The starting design is a 92-residue minibinder that lays a helix and a strand against a diguanylate cyclase from Piscirickettsiaceae. Everything described here, structures and outcomes alike, comes from computer prediction and may not match real binding.

Target: MVRKDTLTGIGNRQALMDALETEYIRWQRYKHPLSLVVWDIDNFKQINDNLGHLAGDKILIRIAEILSTSTREIDFVARFGGEEFVGIFPATALAETMLLANKIREEISNTRFLYDGKPVPITVSAGVATFHQGDNTEKVFKRADAAMFKAKKQGRNVCVVEEI

Starting design: MEFRLTPELKEFLREIIRLMAREDQILLVQLKRTEDGSNVVVVPNAKPPEKVKKGVTVETEDGRFNLEVPENVEVYAVLEGDTLTLVIRRRR

Folding the sequences together gives this model.
């Protein structure tokens, strides 16, 4: 079974789902904090339409690099969809996870992407959630995804925390 | 304006302030009131306001909530419309 995204080299959707289930089982048993972040590239379709899919692919590769270098070995990062990235953060509570998600968003925003010698401004919107009593993986993922969607409605290039 | 602070939101804010004692950068955390009366916690892509007022006391359903701020951290509040912005930074 393939466990890595062929373009970016980080985890793929299946690897993420498996890792999340593993960490959920550990969370149920040990109750150490467990948090989830969803990042989605802002206006990615527009970038592909204007600059072509090769430009989009280079952006995806670079974002995956930032995710990999900005997270710990115990953390898990994956490309979940075409422009969607997810991180799983064991032993990390909601507040610290929000700080990390925001630092990554800022680093992406400040990264100089060049294509054909021209700067391409790239940002992500992020949603952050943590596991609470009564949760399962689907519930937490839905809250992180909903928070990311709110980030886009709030003007993009921001982080939104699950409703608390 | 009234911002509803759940126990979870209060603990979240306390933890952010505590974590910022080890950060070199300024963090803005916004509480934005939604149309259904709940609050959205946003970390914006924005610069700190030029003018900020010192001291943070937030009124809640059960009274005022004072943020416990370490000596090496500063917290300022700015209210603009439906948005309460907390500007959090390590004291120089």
């Amino acid at each position: 079974m393939v466990r890595k995204d062929t373009l970016t080299g980080i985890g793929n959707r299946q690897a993420l789902m498996d890792a999340l289930e593993t960490e959920y089982i550990r969370w149920q048993r040990y109750k150490h904090p467990l948090s989830l972040v969803v990042w989605d590239i802002d206006n990615f379709k527009q970038i592909n339409d204007n600059l072509g899919h090769l430009a989009g692919d280079k952006i995806l590769i670079r974002i995956a690099e930032i995710l990999s270098t900005s997270t710990r070995e115990i953390d898990f990062v994956a490309r979940f969809g075409g422009e969607e990235f997810v991180g799983i953060f064991p032993a990390t509570a909601l507040a610290e996870t929000m700080l990390l998600a925001n630092k990554i968003r800022e680093e992406i925003s400040n990264t100089r992407f060049l294509y054909d010698g021209k700067p391409v401004p790239i940002t992500v919107s992020a949603g952050v959630a943590t596991f609470h009593q009564g949760d399962n993986t689907e519930k937490v993922f839905k809250r992180a995804d909903a928070a990311m969607f709110k980030a886009k409605k709030q003007g993009r290039n921001v982080c939104v925390v699950e409703e608390i | 304006m009234e911002f509803r602070l759940t126990p979870e939101l209060k603990e979240f804010l306390r933890e952010i302030i505590r974590l910022m004692a080890r950060e070199d950068q300024i963090l803005l955390v916004q509480l934005k009131r939604t149309e259904d009366g709940s609050n959205v916690v946003v970390v914006p892509n924005a610069k700190p306001p030029e003018k900020v007022k010192k001291g943070v006391t937030v009124e809640t359903e059960d009274g005022r909530f004072n943020l416990e701020v370490p000596e090496n951290v500063e917290v300022y509040a700015v209210l603009e419309g439906d948005t309460l912005t907390l500007v959090i930074r390590r004291r120089r």

Below, residues numbered above 92 are the target's, and the rest are the binder's. The binder's first helix rests Phe12, Ile16 and Leu19 on a largely nonpolar patch around Ala95, Met98 and Leu99, while Glu23 forms a salt bridge with Lys103. Its second strand pairs with the target's, Val41 hydrogen bonding through the backbone to Val161 and Val43 to Cys159. Thr6, Glu8 and Leu9 gather around the target's last residue, Ile164.

Glu8→Ala/Val42→Trp is predicted to leave affinity as is. Ala8 touches Ile164 just as the glutamate does. On the strand, Trp42 keeps Gln154 and Val160 but gives up Val158, so the larger ring brings no evident benefit. The starting design stays as the parent sequence.

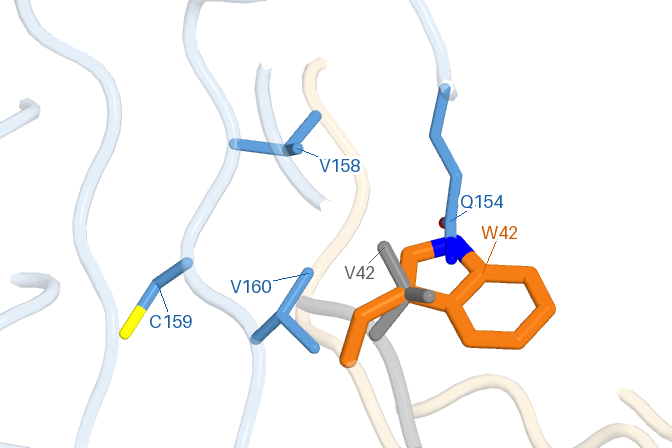
Val42→Trp near Gln154, Val158 and Val160, with the old side chain gray, the new one orange and target residues blue. Dashes in these pictures mark polar contacts in a single prediction; a bond that most other predictions lack is treated as absent in the text.

The mutant Phe12→His/Lys32→Glu comes out as strongly affinity-lowering in the prediction. Phe12 fits among Leu94, Ala95, Met98, Val161 and Ile164, whereas the smaller, polar histidine loses Met98 and Val161. Glu32 still hydrogen bonds to Gln154 but no longer packs against it. I suspect the poorly filled pocket, though either swap could contribute.

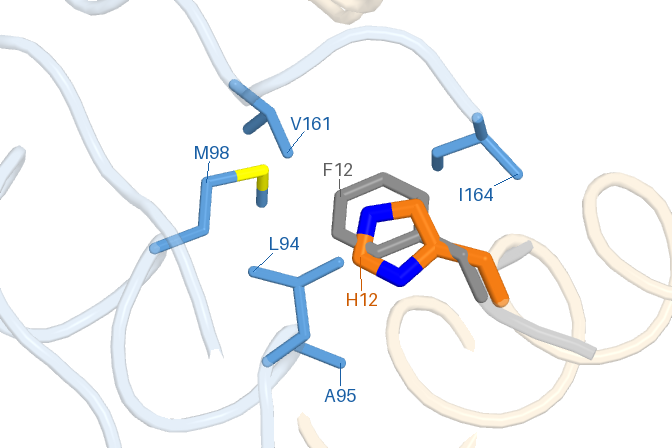
Phe12→His among Leu94, Ala95, Met98, Val161 and Ile164.

The predicted effect of Phe12→Tyr/Leu19→Pro on binding is severely detrimental. No reliable bound arrangement emerges, so there are no new contacts to compare. Proline lacks the backbone NH that a helix needs and may distort the stretch where Leu19 covers Ala95, Glu96 and Leu99.

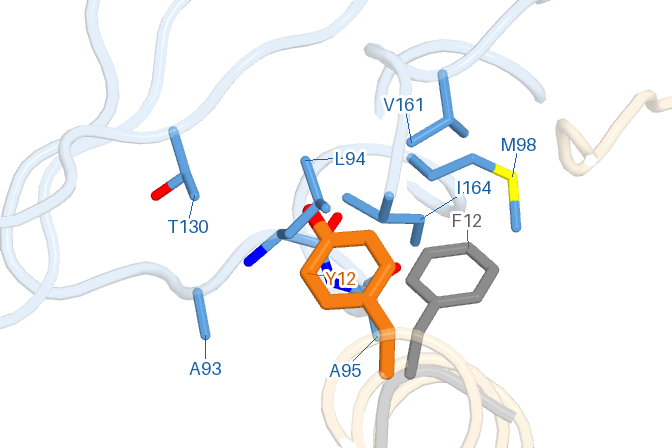
Phe12→Tyr, laid onto the parent's pose, near Leu94, Ala95, Met98, Val161 and Ile164.

Phe12→Tyr/Val43→Ile is expected to weaken affinity. Ile43 reproduces the valine's packing on Met98 and Asn102 and its backbone bond to Cys159. Tyr12, however, loses Met98, as does Ile16. A hydroxyl may be awkward in this greasy pocket, but the tyrosine is not tested alone.

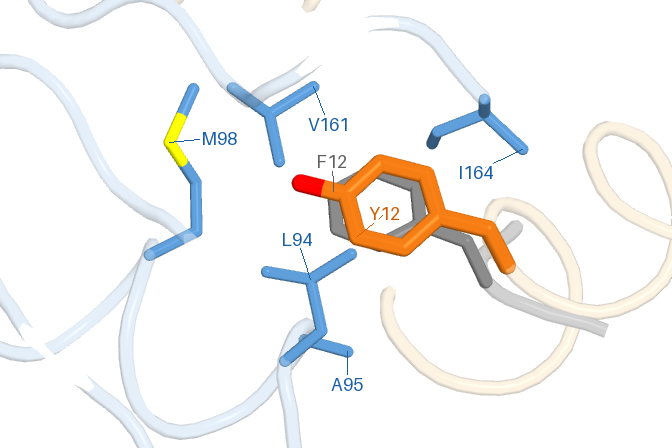
Phe12→Tyr with Leu94, Ala95, Met98, Val161 and Ile164.

Leu9→Phe/Val41→Ala is modelled as sharply affinity-lowering. Phe9 meets Ile164 as the leucine does. Ala41 only grazes the target strand, without the valine's backbone bond and packing at Val161, and the hydrogen bonds from Lys32 to Gln154 and Ser38 to Glu163 also go. The strand seems to loosen, although either swap might cause that.

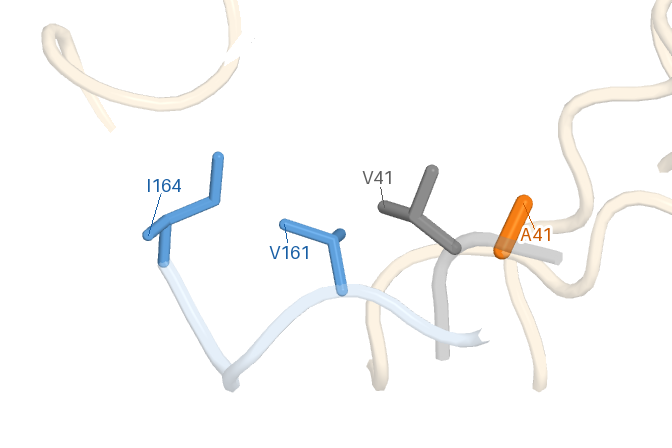
Val41→Ala beside Val161 and Ile164.

Ile16→Tyr/Val43→Ile has a detrimental effect on computed binding. Tyr16 keeps Ala95 and Leu99 but loses Met98, perhaps because the ring fits poorly between the helices. Ile43 again preserves the valine's contacts. Still, both mutants carrying it fare worse, and in both Val42 leaves Gln154, so I would not assume it is harmless.

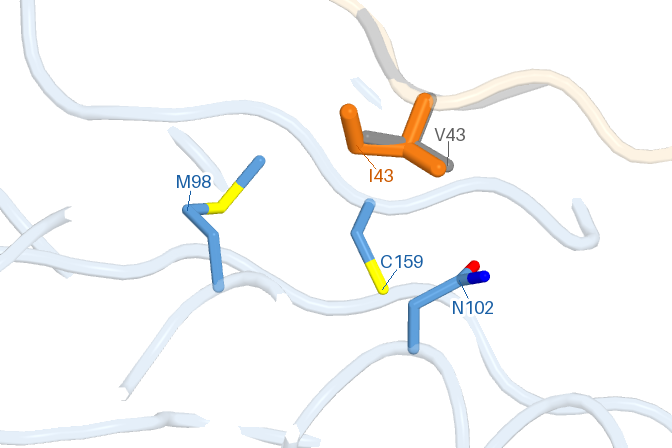
Val43→Ile next to Met98, Asn102 and Cys159.

With Leu19→Ile/Lys32→Arg, predicted affinity stays about the same. Ile19 covers Ala95, Glu96 and Leu99 as the leucine does, which fits a site that accepts either aliphatic shape. Arg32 hydrogen bonds to both the side chain and backbone of Gln154, while Ser38 loses its bond to Glu163.

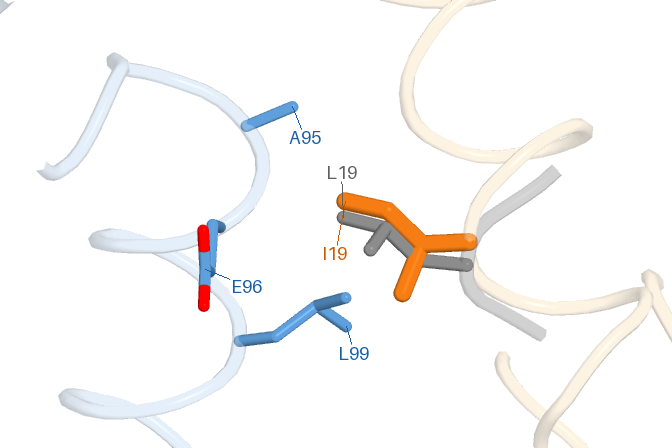
Leu19→Ile against Ala95, Glu96 and Leu99.

Leu31→Ile/Lys32→Val is affinity-enhancing in the prediction and becomes the parent sequence. The contacts do not explain this: position 31 has no persistent target contact before or after, and Val32 gives up the lysine's hydrogen bond and packing with Gln154. Both new residues are beta-branched and suit a strand, so they may steady the binder's own sheet.

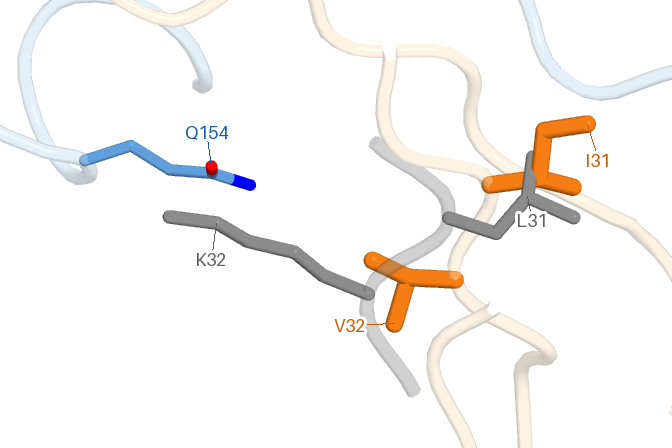
Leu31→Ile and Lys32→Val, with the target's Gln154.

The computed effect of Leu27→Glu/Val41→Glu is very unfavorable. Glu27 abandons the leucine's contact with Leu99. Val41 only brushes Cys159 and Val160 in this parent, and Glu41 sits just as loosely. Both swaps put a charge near nonpolar target surface, where shedding water is probably costly.

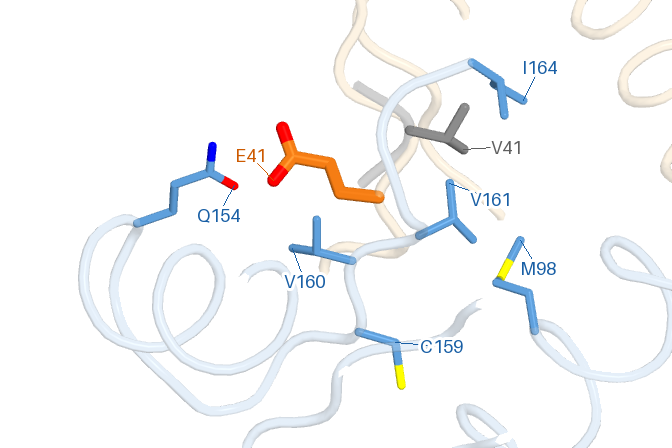
Val41→Glu near Gln154, Cys159, Val160 and Val161.

Leu9→Val/Val41→Ala should leave affinity roughly unchanged, according to the model. Val9 retains Ile164, and Ala41 packs on Val161 and bonds to its backbone, contacts that this parent's valine lacks. The earlier mutant with Ala41 had a different parent and Phe9, so the alanine's effect appears to depend on context.

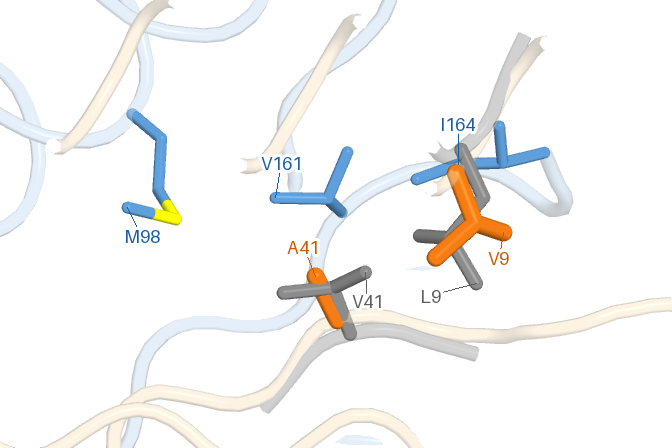
Val41→Ala and Leu9→Val near Met98, Val161 and Ile164.

Ile16→Val/Val43→Leu is predicted to be affinity-enhancing, and both swaps enter the parent sequence. The shorter Val16 keeps Ala95 and Met98 while letting go of Leu99. Leu43 packs against Val158, which the preceding parent's valine hardly reaches. That extra nonpolar reach is a plausible reason, but neither swap is isolated.

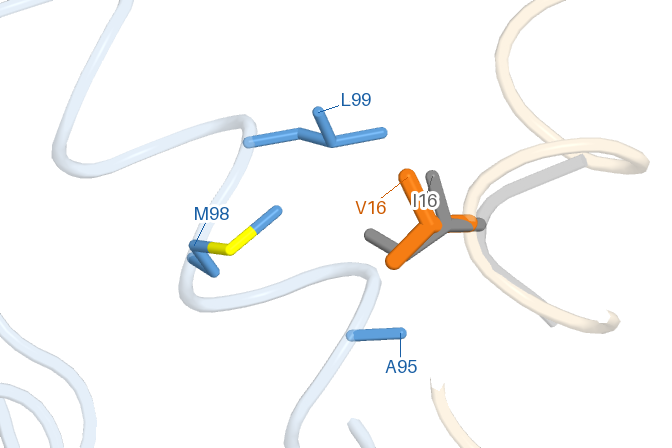
Ile16→Val facing Ala95, Met98 and Leu99.

The effect of Thr6→Ser/Pro44→Leu on predicted binding is heavily detrimental. Neither residue at position 6 holds the target steadily. Leu44 packs on Val158, which the proline only skims, but the binder shifts, Met20 leaves Leu99 and Thr34 leaves Glu163. The proline's rigidity may help set the loop after the strand.

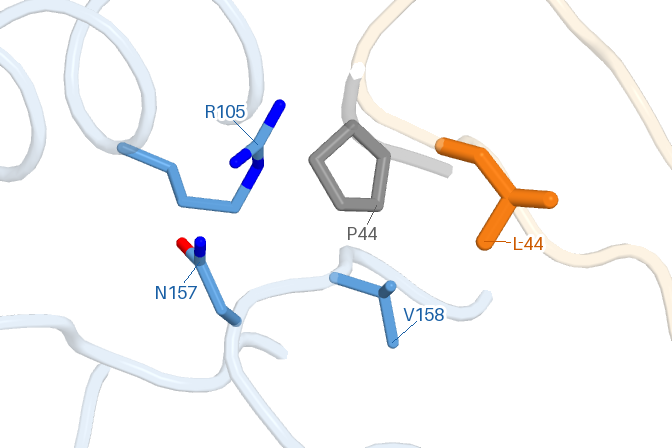
Pro44→Leu near Arg105, Asn157 and Val158.

Glu8→Arg/Pro44→Leu is expected to weaken affinity greatly. Where Glu8 just brushes Ile164, Arg8 forms a salt bridge with Glu162 and hydrogen bonds to His132 and the Glu163 backbone. Yet Leu44 makes only glancing contact and the binder moves again, with Phe12 losing Val161 and Val16 losing Met98. The swap shared with the previous mutant is the natural suspect.

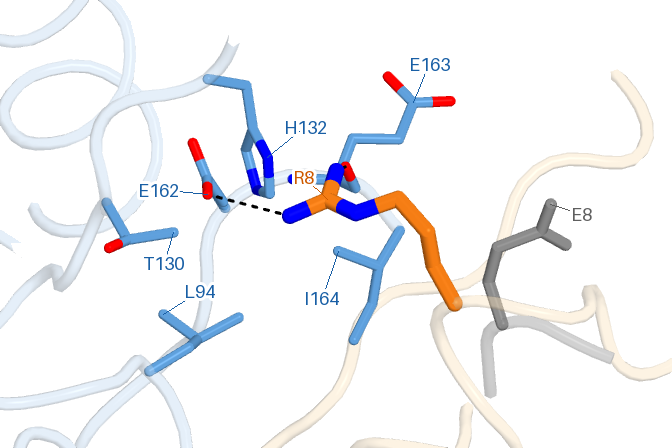
Glu8→Arg near His132, Glu162, Glu163 and Ile164.

Phe12→Tyr/Ser38→Gly is modelled as strongly affinity-lowering. Tyr12 keeps all the phenylalanine's partners this time, but Gly38 loses the serine's backbone bond to Ile164. The binder shifts, and Thr34 no longer bonds to Glu163. A flexible glycine may fray this end of the strand, and the tyrosine may also play a part.

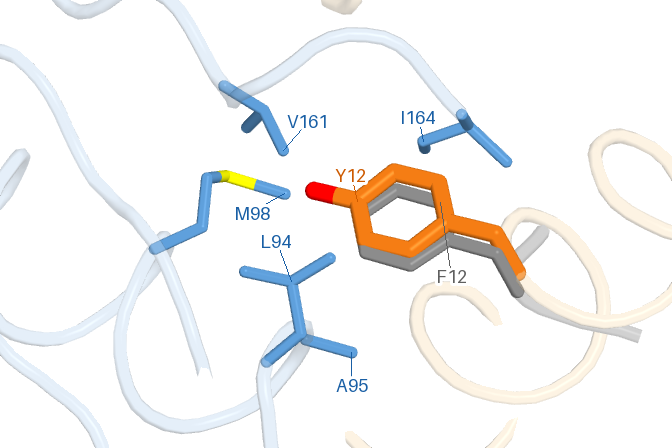
Phe12→Tyr surrounded by Leu94, Ala95, Met98, Val161 and Ile164.

Thr6→Ser/Glu8→Arg has a neutral effect on computed binding. Ser6 makes only slight contact with Ile164, and Arg8 again reaches His132 and Glu162 without net gain, perhaps because exposed polar pairs compete with water. Since these swaps are tolerated together, Pro44→Leu is the likely cause of the earlier losses with each.

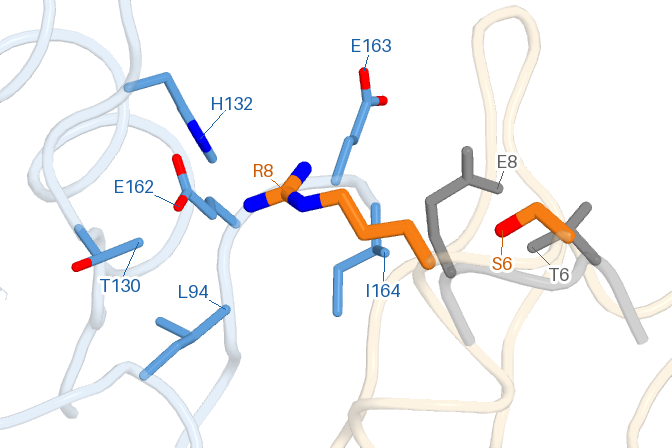
Glu8→Arg and Thr6→Ser near His132, Glu162 and Ile164.

Leu27→Phe/Ser38→Val is predicted to cost a great deal of affinity. Phe27 only grazes Leu99 and Asn102, where the leucine packs properly on Leu99. Val38 keeps the backbone bond to Ile164, although Thr34 stops packing on Glu163 and Val42 on Cys159. The ring may be the wrong shape, or the valine may disturb its neighbors.

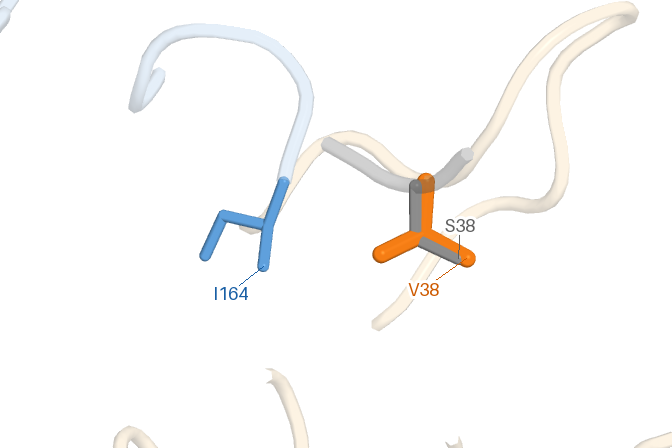
Ser38→Val beside Ile164.

Phe12→Tyr/Ser38→Asn comes out as markedly affinity-lowering in the model. Tyr12 loses Met98, and Asn38 trades the backbone bond to Ile164 for a faint touch on Glu163. As the binder shifts, Val16 leaves Met98 and Met20 leaves Leu99. Every mutant with Tyr12 or a replacement for Ser38 fares poorly, though always alongside another swap.

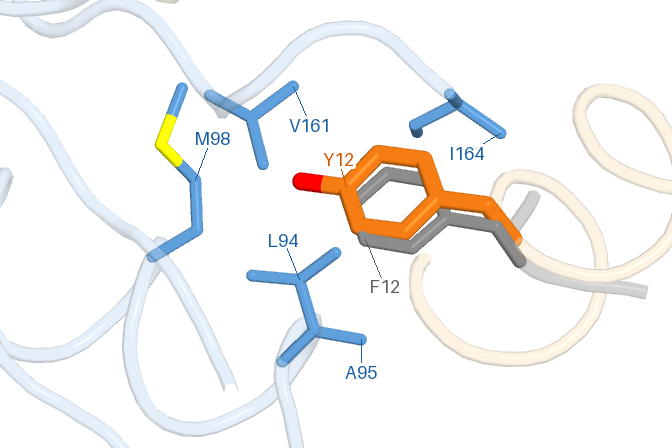
Phe12→Tyr in the pocket of Leu94, Ala95, Met98, Val161 and Ile164.

The predicted effect of Leu19→His/Thr34→Asp on binding is strongly detrimental. His19 keeps Glu96 and Leu99 but loses Ala95. Asp34 exchanges the threonine's hydrogen bond and packing with Glu163 for a salt bridge to Lys150, possibly pushed away by the like charge. The binder shifts, and Val16 and Met20 lose their hold on the target helix.

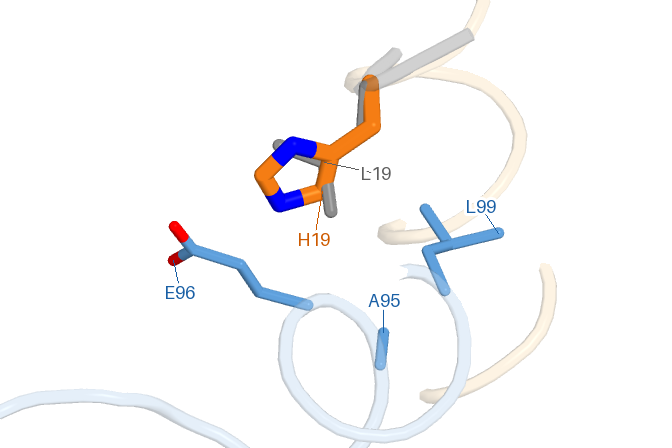
Leu19→His over Ala95, Glu96 and Leu99.

The best design overall carries Ile16→Val/Leu31→Ile/Lys32→Val/Val43→Leu. It is predicted to bind better than the start, with a confidently modelled interface.

Final design: MEFRLTPELKEFLREVIRLMAREDQILLVQIVRTEDGSNVVVLPNAKPPEKVKKGVTVETEDGRFNLEVPENVEVYAVLEGDTLTLVIRRRR

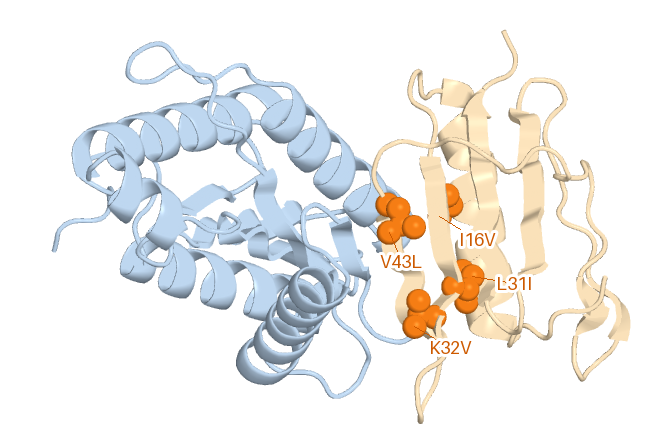
The final complex, with the target pale blue, the binder pale orange and side chains that differ from the start as orange spheres.

Its strand pairing sits one residue over from the start: Val40 now bonds to Val161 and Val42 to Cys159, with Ser38 bonding to Ile164. Val41 packs on Val158 and Val160, and Leu43 on Val158.

For this target, the predictions favor a nonpolar helix face next to a well-paired strand. On the helix, that means phenylalanine at 12 for the pocket around Met98 and Val161, a compact aliphatic residue at 16, and leucine or isoleucine at 19, with Met20 and Leu27 covering Leu99. Along the paired strand they favor aliphatic side chains from 40 to 43, with Ser38 and Pro44 kept at either end, and beta-branched residues at 31 and 32 in the binder's first strand. The polar contacts in the best design include Glu23 with Lys103, Thr34 with Glu163 and Asn39 with Lys150.

The predictions argue most clearly against replacing Pro44. With less certainty, because the swaps come in pairs, they disfavor polar rings at 12, 16 or 19, proline in the helix, glutamate or phenylalanine at 27, and acidic residues at 34 or 41. Extra salt bridges at the rim bring no predicted gain here, and they do not make up for lost nonpolar packing.